# Reshaping a minibinder against a HAD hydrolase

The starting design is a 64-residue minibinder that lays two helices against a HAD hydrolase family protein from Bacteroidota.

Target sequence: MSFFKDGITVVKAFLFDVDGVLSMDVSPLDGDGDPVRTANIKDGYAIRRALSAGYAVGIITGGTQKRVELRYRKLGVRHFYDNTQDKTVCLDDFLKKTGLDQDHILYMGDDLPDFPVMTRVGIPACPADAVPEIKAVARYVSDRKGGHGCVRDVIEQVMRAQDQWTPIPGSPNQAF

Starting design: MSEEEERFLSIVLGIATERLARAYERYVESGGEDPFARAVLEEALRDFARKLARKLRLEEEARR

In silico complex, binder last:
């Protein structure tokens, strides 16, 4: 029996890794030798919809990229954590700032630095190409690869299960 | 207790139970030799215990 659909009614917040989740894990290098991060437009729409509906959204990344921070703050993400070697510190701060129980969090990660967070949150999720250790602790494995719509996939599924995804005519966030 | 809070706790305890069972199976299959399997098991056990304790406390409060 799959608990994913039954369990996602508890989700009140989303927390995402960048590399291999919001961004592709293969990309050109920039002038400093760092991977150029990518952005998926459909993920961006889903993040805006989640924020508009009252979900909390946060991002935790080990890397530092000013353009990534700029993009997600422009979408309305207020909880952006970068340059971390311990993502659980960021999770603790996110819980403190939102007042949420960790069982209300869906976290999507793809690699071993995500493991400690994924053993704690209520709904650990990962993209199709996550490493085996992460797939083993994920409650949901998206059929989309990292950077290729796995973020929109989980946001849309949660919001549909909570009857919050279908646009209501006249809402600014539902002009489409 | 509201029915919504009872449903929430039932769902999260069910998730914790499945997580613990799966973690234990993987730990046994590794013969206790995989540090990741052990770490997953230890966290699953703590999570289950926390959720069960919360459920039992709320049931006790509901009895008055």

On the first helix, Phe8, Ile11 and Val12 cover a patch formed by target Val10, Asp103 and His104, while Arg19 hydrogen-bonds to the backbone of a target loop. On the second, Phe36 and Val40 lean against target Phe115, and Lys51 forms a salt bridge with target Asp103.

Each round changes the incumbent, the best design so far. Residues belong to the binder unless marked as the target's. Every structure here, and every rise, fall or lack of change in binding, is computed rather than measured.

## Round 1

Problem: Val12 and Lys51 contact target Asp103, Ile15 meets target Arg139, and Arg19 bonds to target Val121 and Gly122. What happens with Val12 to Lys, Ile15 to Tyr, Arg19 to Tyr and Lys51 to Tyr?

Solution: Computed binding goes down sharply, and the binder can no longer be placed reliably. Removing Arg19's hydrogen bonds and Lys51's salt bridge may contribute.

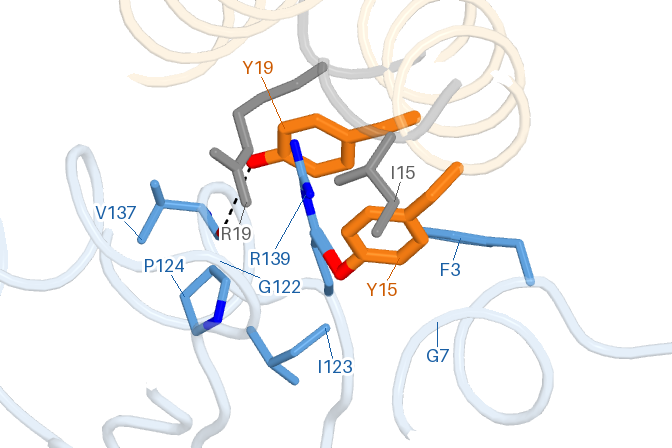
Ile15 to Tyr and Arg19 to Tyr near target Gly122 and Arg139, with old side chains gray, new ones orange and target residues blue. Here and below, any dashes link polar atoms that lie close in one sampled model; the text goes by what most predictions agree on, which may be fewer bonds.

## Round 2

Problem: Phe8 covers target Val10, Asp103 and His104, Glu18 touches target Phe3, Arg22 grazes target Ala136 and Ala138, and Asp47 has no regular partner. How do Phe8 to Trp, Glu18 to Asn, Arg22 to Phe and Asp47 to Met fare?

Solution: The set is predicted to be very harmful. No dependable binding position emerges, so contacts cannot explain why.

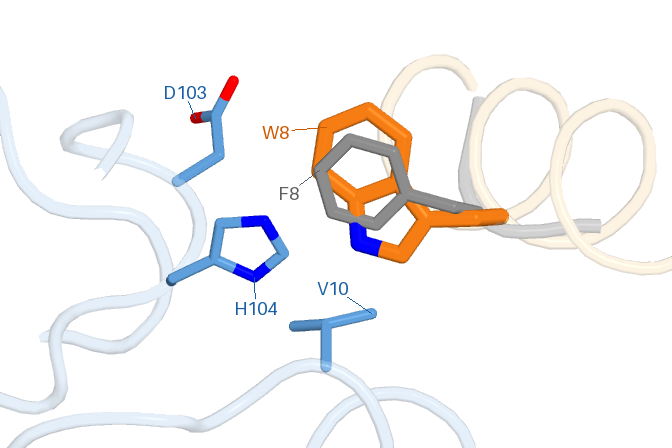
Phe8 to Trp, overlaid on the earlier pose, beside target Val10, Asp103 and His104.

## Round 3

Problem: Val12 and Lys51 meet target Asp103, Glu18 meets target Phe3, and Val40 rests against target Phe115 and Val137. What about Val12 to Ile, Glu18 to Phe, Val40 to Ile and Lys51 to Tyr?

Solution: Computed binding drops steeply, leaving the binder's placement uncertain. Tyrosine cannot replace lysine's salt bridge, though any of these changes could be responsible.

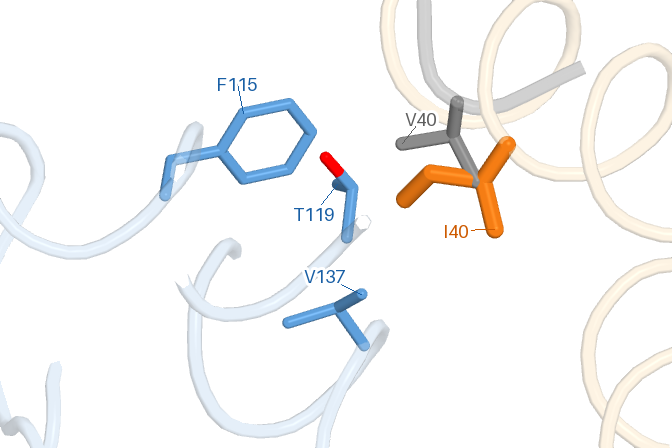
Val40 to Ile near target Phe115, Thr119 and Val137.

## Round 4

Problem: Arg19 hydrogen-bonds to the backbone of target Val121 and Gly122. What does Arg19 to Tyr do alone?

Solution: This single change is predicted to be very harmful, and the complex loses its well-defined arrangement. Arginine's flexible, positive side chain can donate hydrogen bonds to several backbone carbonyls at once, a job tyrosine probably cannot take over.

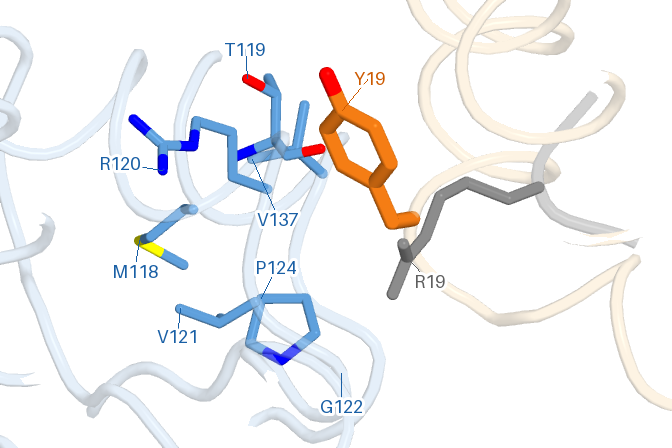
Arg19 to Tyr, overlaid on the earlier pose, beside target Val121 and Gly122.

## Round 5

Problem: Ile15 lies against target Arg139, while Glu60 makes no lasting target contact. What follows from Ile15 to Asn and Glu60 to Ala?

Solution: Computed binding goes up, and both changes enter the incumbent. Asn15 hydrogen-bonds to target Arg139 and the backbone of target Gly7, and Glu18 now meets that arginine too. Ala60 stays out of contact, so the likelier cause is a polar side chain satisfying groups that isoleucine could only cover.

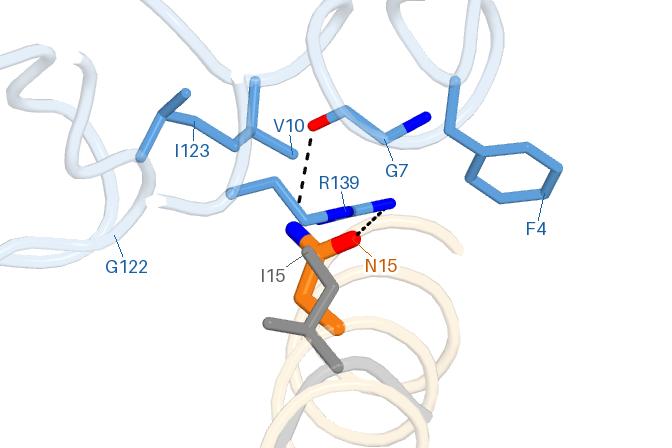
Ile15 to Asn near target Gly7 and Arg139.

## Round 6

Problem: Asp47 has no consistent target partner. Does Asp47 to Tyr matter?

Solution: It is predicted to be helpful and is kept. Tyr47 hydrogen-bonds to target Asp103, which also gains packing from Lys51 and a salt bridge from Arg54. Arg19 adds a bond to the backbone of target Thr119. Replacing a negative charge with a longer hydrogen-bond donor plausibly suits this acidic spot.

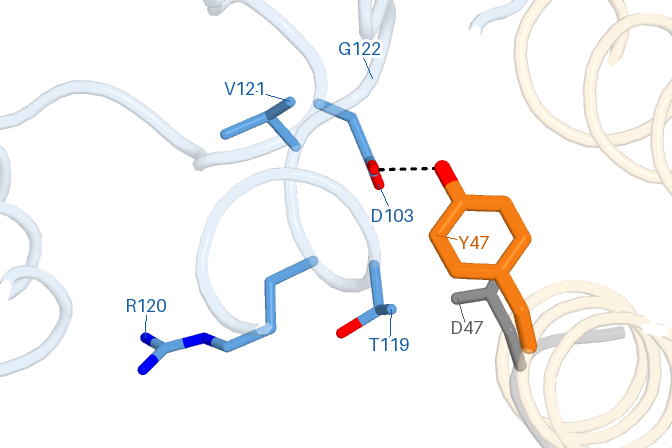
Asp47 to Tyr near target Asp103 and Thr119.

## Round 7

Problem: Phe8 now covers target Val10, Asp101, Asp103 and His104. Glu18 pairs with target Arg139, Arg22 sits near that same positive charge, and Glu43 touches target Thr119. What comes of Phe8 to Ile, Glu18 to Met, Arg22 to Ile and Glu43 to Arg?

Solution: Computed binding falls a long way. Ile8 only skims its patch, Met18 cannot form a salt bridge, and Arg54 loses its bridge to target Asp101. These losses seem to outweigh any relief from charge repulsion at position 22.

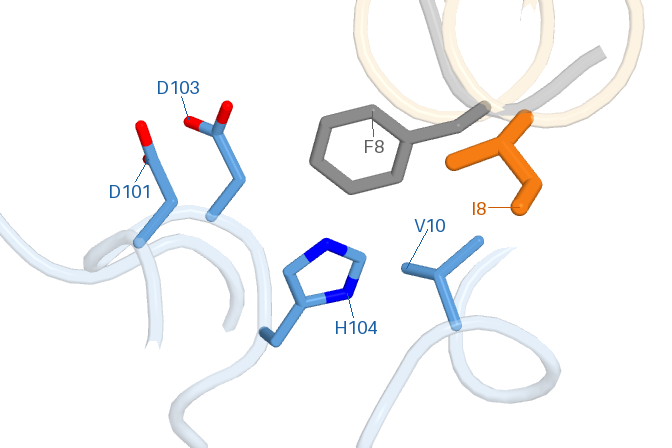
Phe8 to Ile beside target Val10, Asp101, Asp103 and His104.

## Round 8

Problem: Arg19 bonds to the backbone of target Thr119 and Val121, and Arg26 rests on target Ala136. How do Arg19 to Ser and Arg26 to Phe compare?

Solution: The pair is predicted to be strongly harmful. Phe26 contacts target Glu133 and Ala136, but Ser19 merely brushes target Arg139. Serine is probably too short to reach the backbone, echoing round 4's need for arginine.

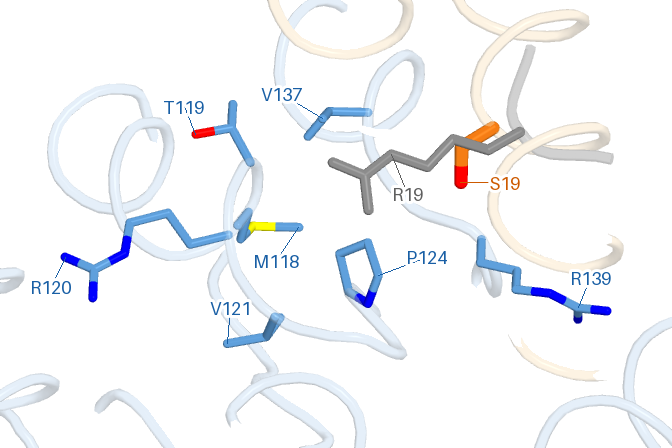
Arg19 to Ser near target Thr119, Val121 and Arg139.

## Round 9

Problem: Phe8 spans the patch around target Val10 and His104, and Arg26 touches target Ala136. Where do Phe8 to Ser and Arg26 to Trp lead?

Solution: Computed binding goes down. Trp26 reaches target Glu133, but Ser8 makes little contact, and Arg54 loses its bridges to target Asp101 and Asp103. The phenylalanine ring may help seat this end of the binder.

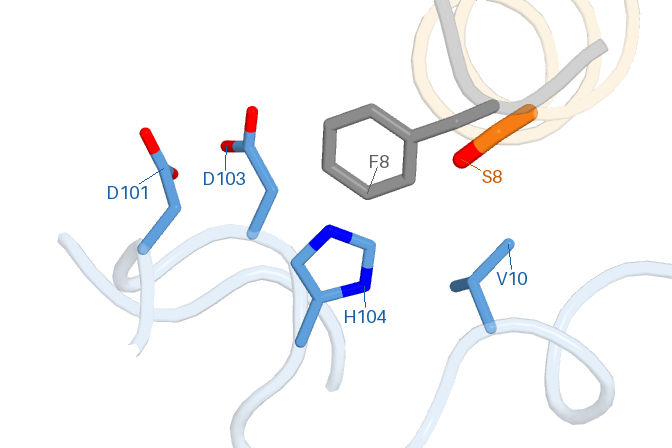
Phe8 to Ser beside target Val10, Asp101, Asp103 and His104.

## Round 10

Problem: Ala37 has no persistent contact with the target. What is the effect of Ala37 to Leu?

Solution: The change is predicted to be helpful and joins the incumbent. Leu37 only grazes target Ala136, which explains little. Elsewhere, Arg19 gains a bond to the backbone of target Met118 and Arg22 no longer crowds target Arg139, suggesting a small shift in seating.

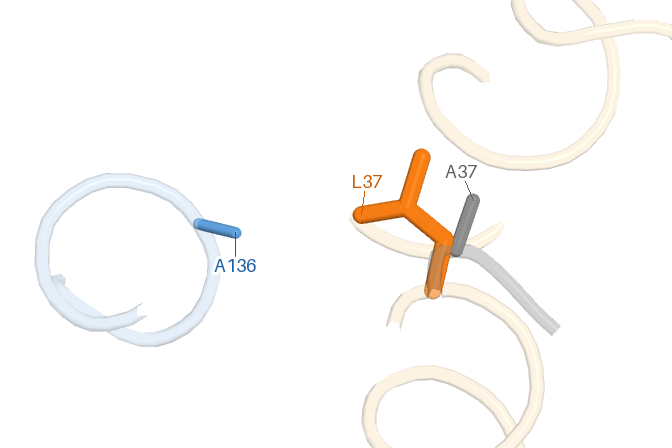
Ala37 to Leu beside target Ala136.

## Round 11

Problem: Ile11 touches target Gly7 and Val10, Arg26 bonds to the backbone of target Lys135 and Ala136, and Tyr47 and Lys51 hold target Asp103. What happens with Ile11 to Arg, Arg26 to Glu, Tyr47 to Asp and Lys51 to Tyr?

Solution: Computed binding plunges, with no trustworthy placement to inspect. Undoing round 6 and removing a positive charge beside target Asp103 are plausible contributors.

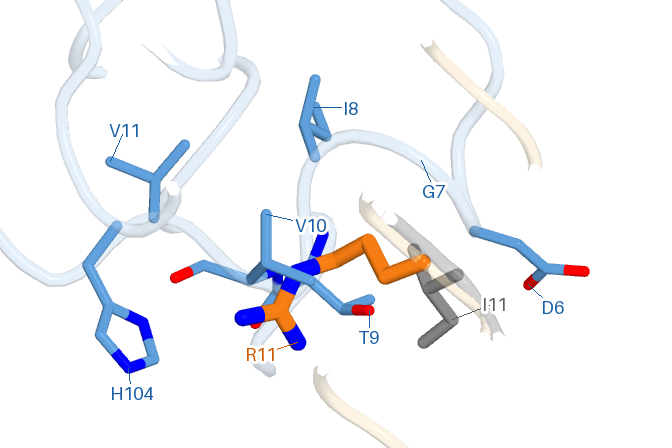
Ile11 to Arg, overlaid on the earlier pose, near target Gly7 and Val10.

## Round 12

Problem: Lys51 forms a salt bridge with target Asp103, and Arg54 with target Asp101 and Asp103. What about Lys51 to Arg and Arg54 to Gln?

Solution: Together they are predicted to be very harmful. Arg51 bridges both aspartates, but Gln54 loses touch with the target and Phe8 leaves target Asp101. One positive side chain apparently serves this acidic pair less well than two.

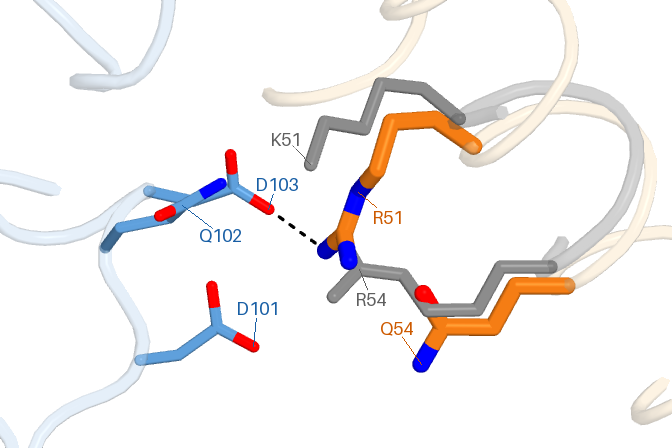
Lys51 to Arg and Arg54 to Gln facing target Asp101 and Asp103.

## Round 13

Problem: Glu18 pairs with target Arg139, Arg19 and Arg26 bond to target backbone, and Tyr47 bonds to target Asp103. How do Glu18 to Gln, Arg19 to Ala, Arg26 to Gln and Tyr47 to His fare?

Solution: Computed binding goes far down. Gln18 holds target Arg139 by a hydrogen bond instead of a salt bridge, and the other new side chains make only glancing contact. Lost reach and charge probably both matter.

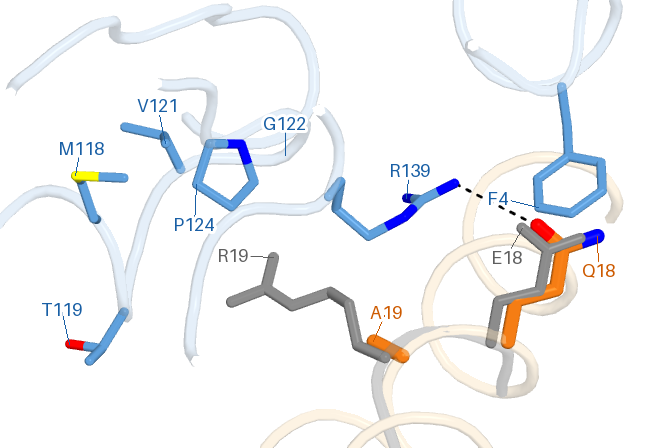
Arg19 to Ala and Glu18 to Gln near target Thr119, Val121 and Arg139.

## Round 14

Problem: Phe36 lies against target Phe115 and Glu133, and Tyr47 bonds to target Asp103. What do Phe36 to Glu and Tyr47 to Thr bring?

Solution: A large fall in computed binding follows. Glu36 puts negative charge beside target Glu133, and Thr47 no longer reaches target Asp103. Repulsion, lost aromatic packing and the missing hydrogen bond could each contribute.

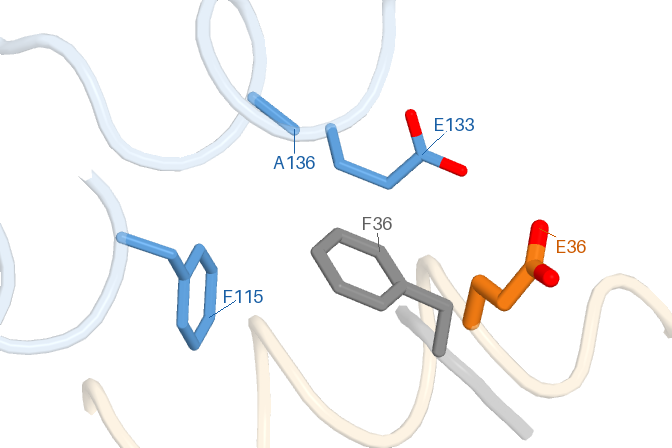
Phe36 to Glu near target Phe115 and Glu133.

## Round 15

Problem: Val12 touches target Asp103, and Glu18 forms a salt bridge with target Arg139. What results from Val12 to Phe and Glu18 to Ala?

Solution: The combination is predicted to be highly harmful. Phe12 spreads over target Val10, Asp103 and His104, while Phe8 loses target Asp101 and Asp103. The rings may compete for one patch, and Ala18 also gives up the salt bridge.

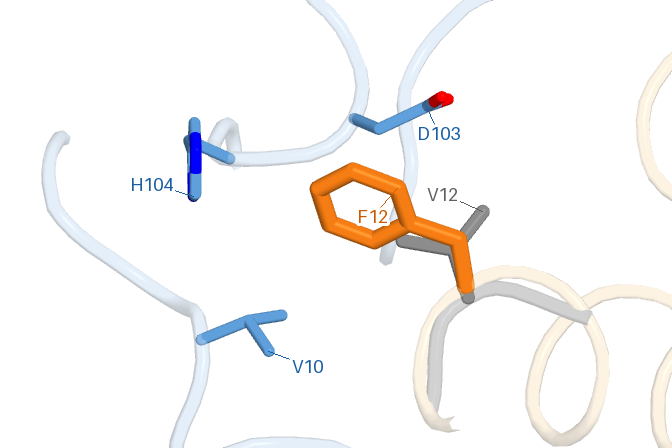
Val12 to Phe beside target Val10, Asp103 and His104.

## Round 16

Problem: Gly14, Ala39, Leu45 and Arg50 all lack regular target contacts. What happens with Gly14 to Glu, Ala39 to Ile, Leu45 to Ala and Arg50 to Glu?

Solution: Computed binding goes up, and all four changes are kept. Only Ile39 engages the target, at its Phe115. Phe36 also gains target Leu112, and Arg19 trades a backbone bond from target Met118 to target Gly122. A broader hydrophobic patch is a plausible reason, though no change is tested alone.

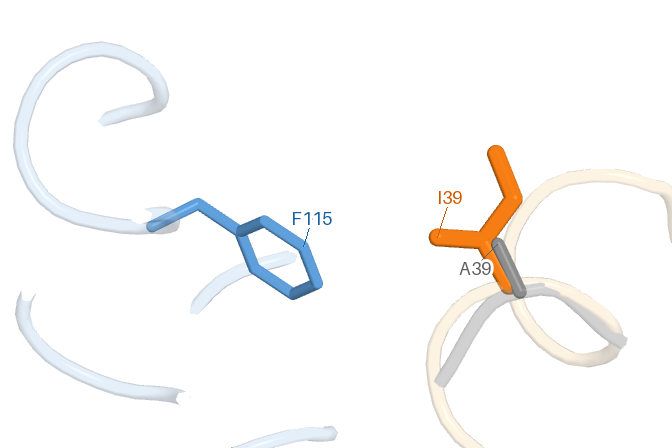
Ala39 to Ile beside target Phe115.

## What this target wants

The round 16 design is the best overall, with computed binding far above the start and a confidently predicted interface.

Final design: MSEEEERFLSIVLENATERLARAYERYVESGGEDPFLRIVLEEAARYFAEKLARKLRLEAEARR

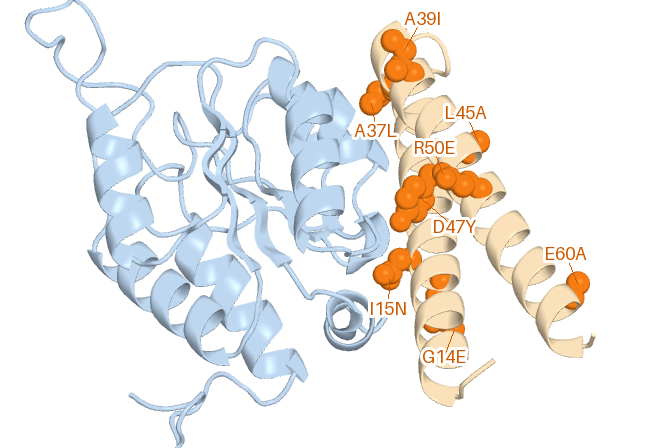
The final complex, with the target pale blue, the binder pale orange and side chains that differ from the start as orange spheres.

The predictions favor arginine at position 19, where it bonds to the backbone of target Thr119, Val121 and Gly122, and tyrosine at 47, where it reaches target Asp103. Single changes support both, along with leucine at 37, whose benefit seems indirect.

Evidence for the rest comes from grouped changes. Around target Asp101 and Asp103, the predictions favor positive charges at both 51 and 54, with phenylalanine at 8 and a compact valine at 12. Target Arg139 appears best served by a polar Asn15 and an acidic Glu18. The patch around target Phe115 suits hydrophobic side chains at 36, 39 and 40, while Arg26 bonds to the backbone of nearby target Ala136.

The predictions disfavor replacing Arg19, shortening side chains that reach polar partners, giving up salt bridges, crowding Phe8 with another ring, and placing acidic side chains near target Asp103 or Glu133.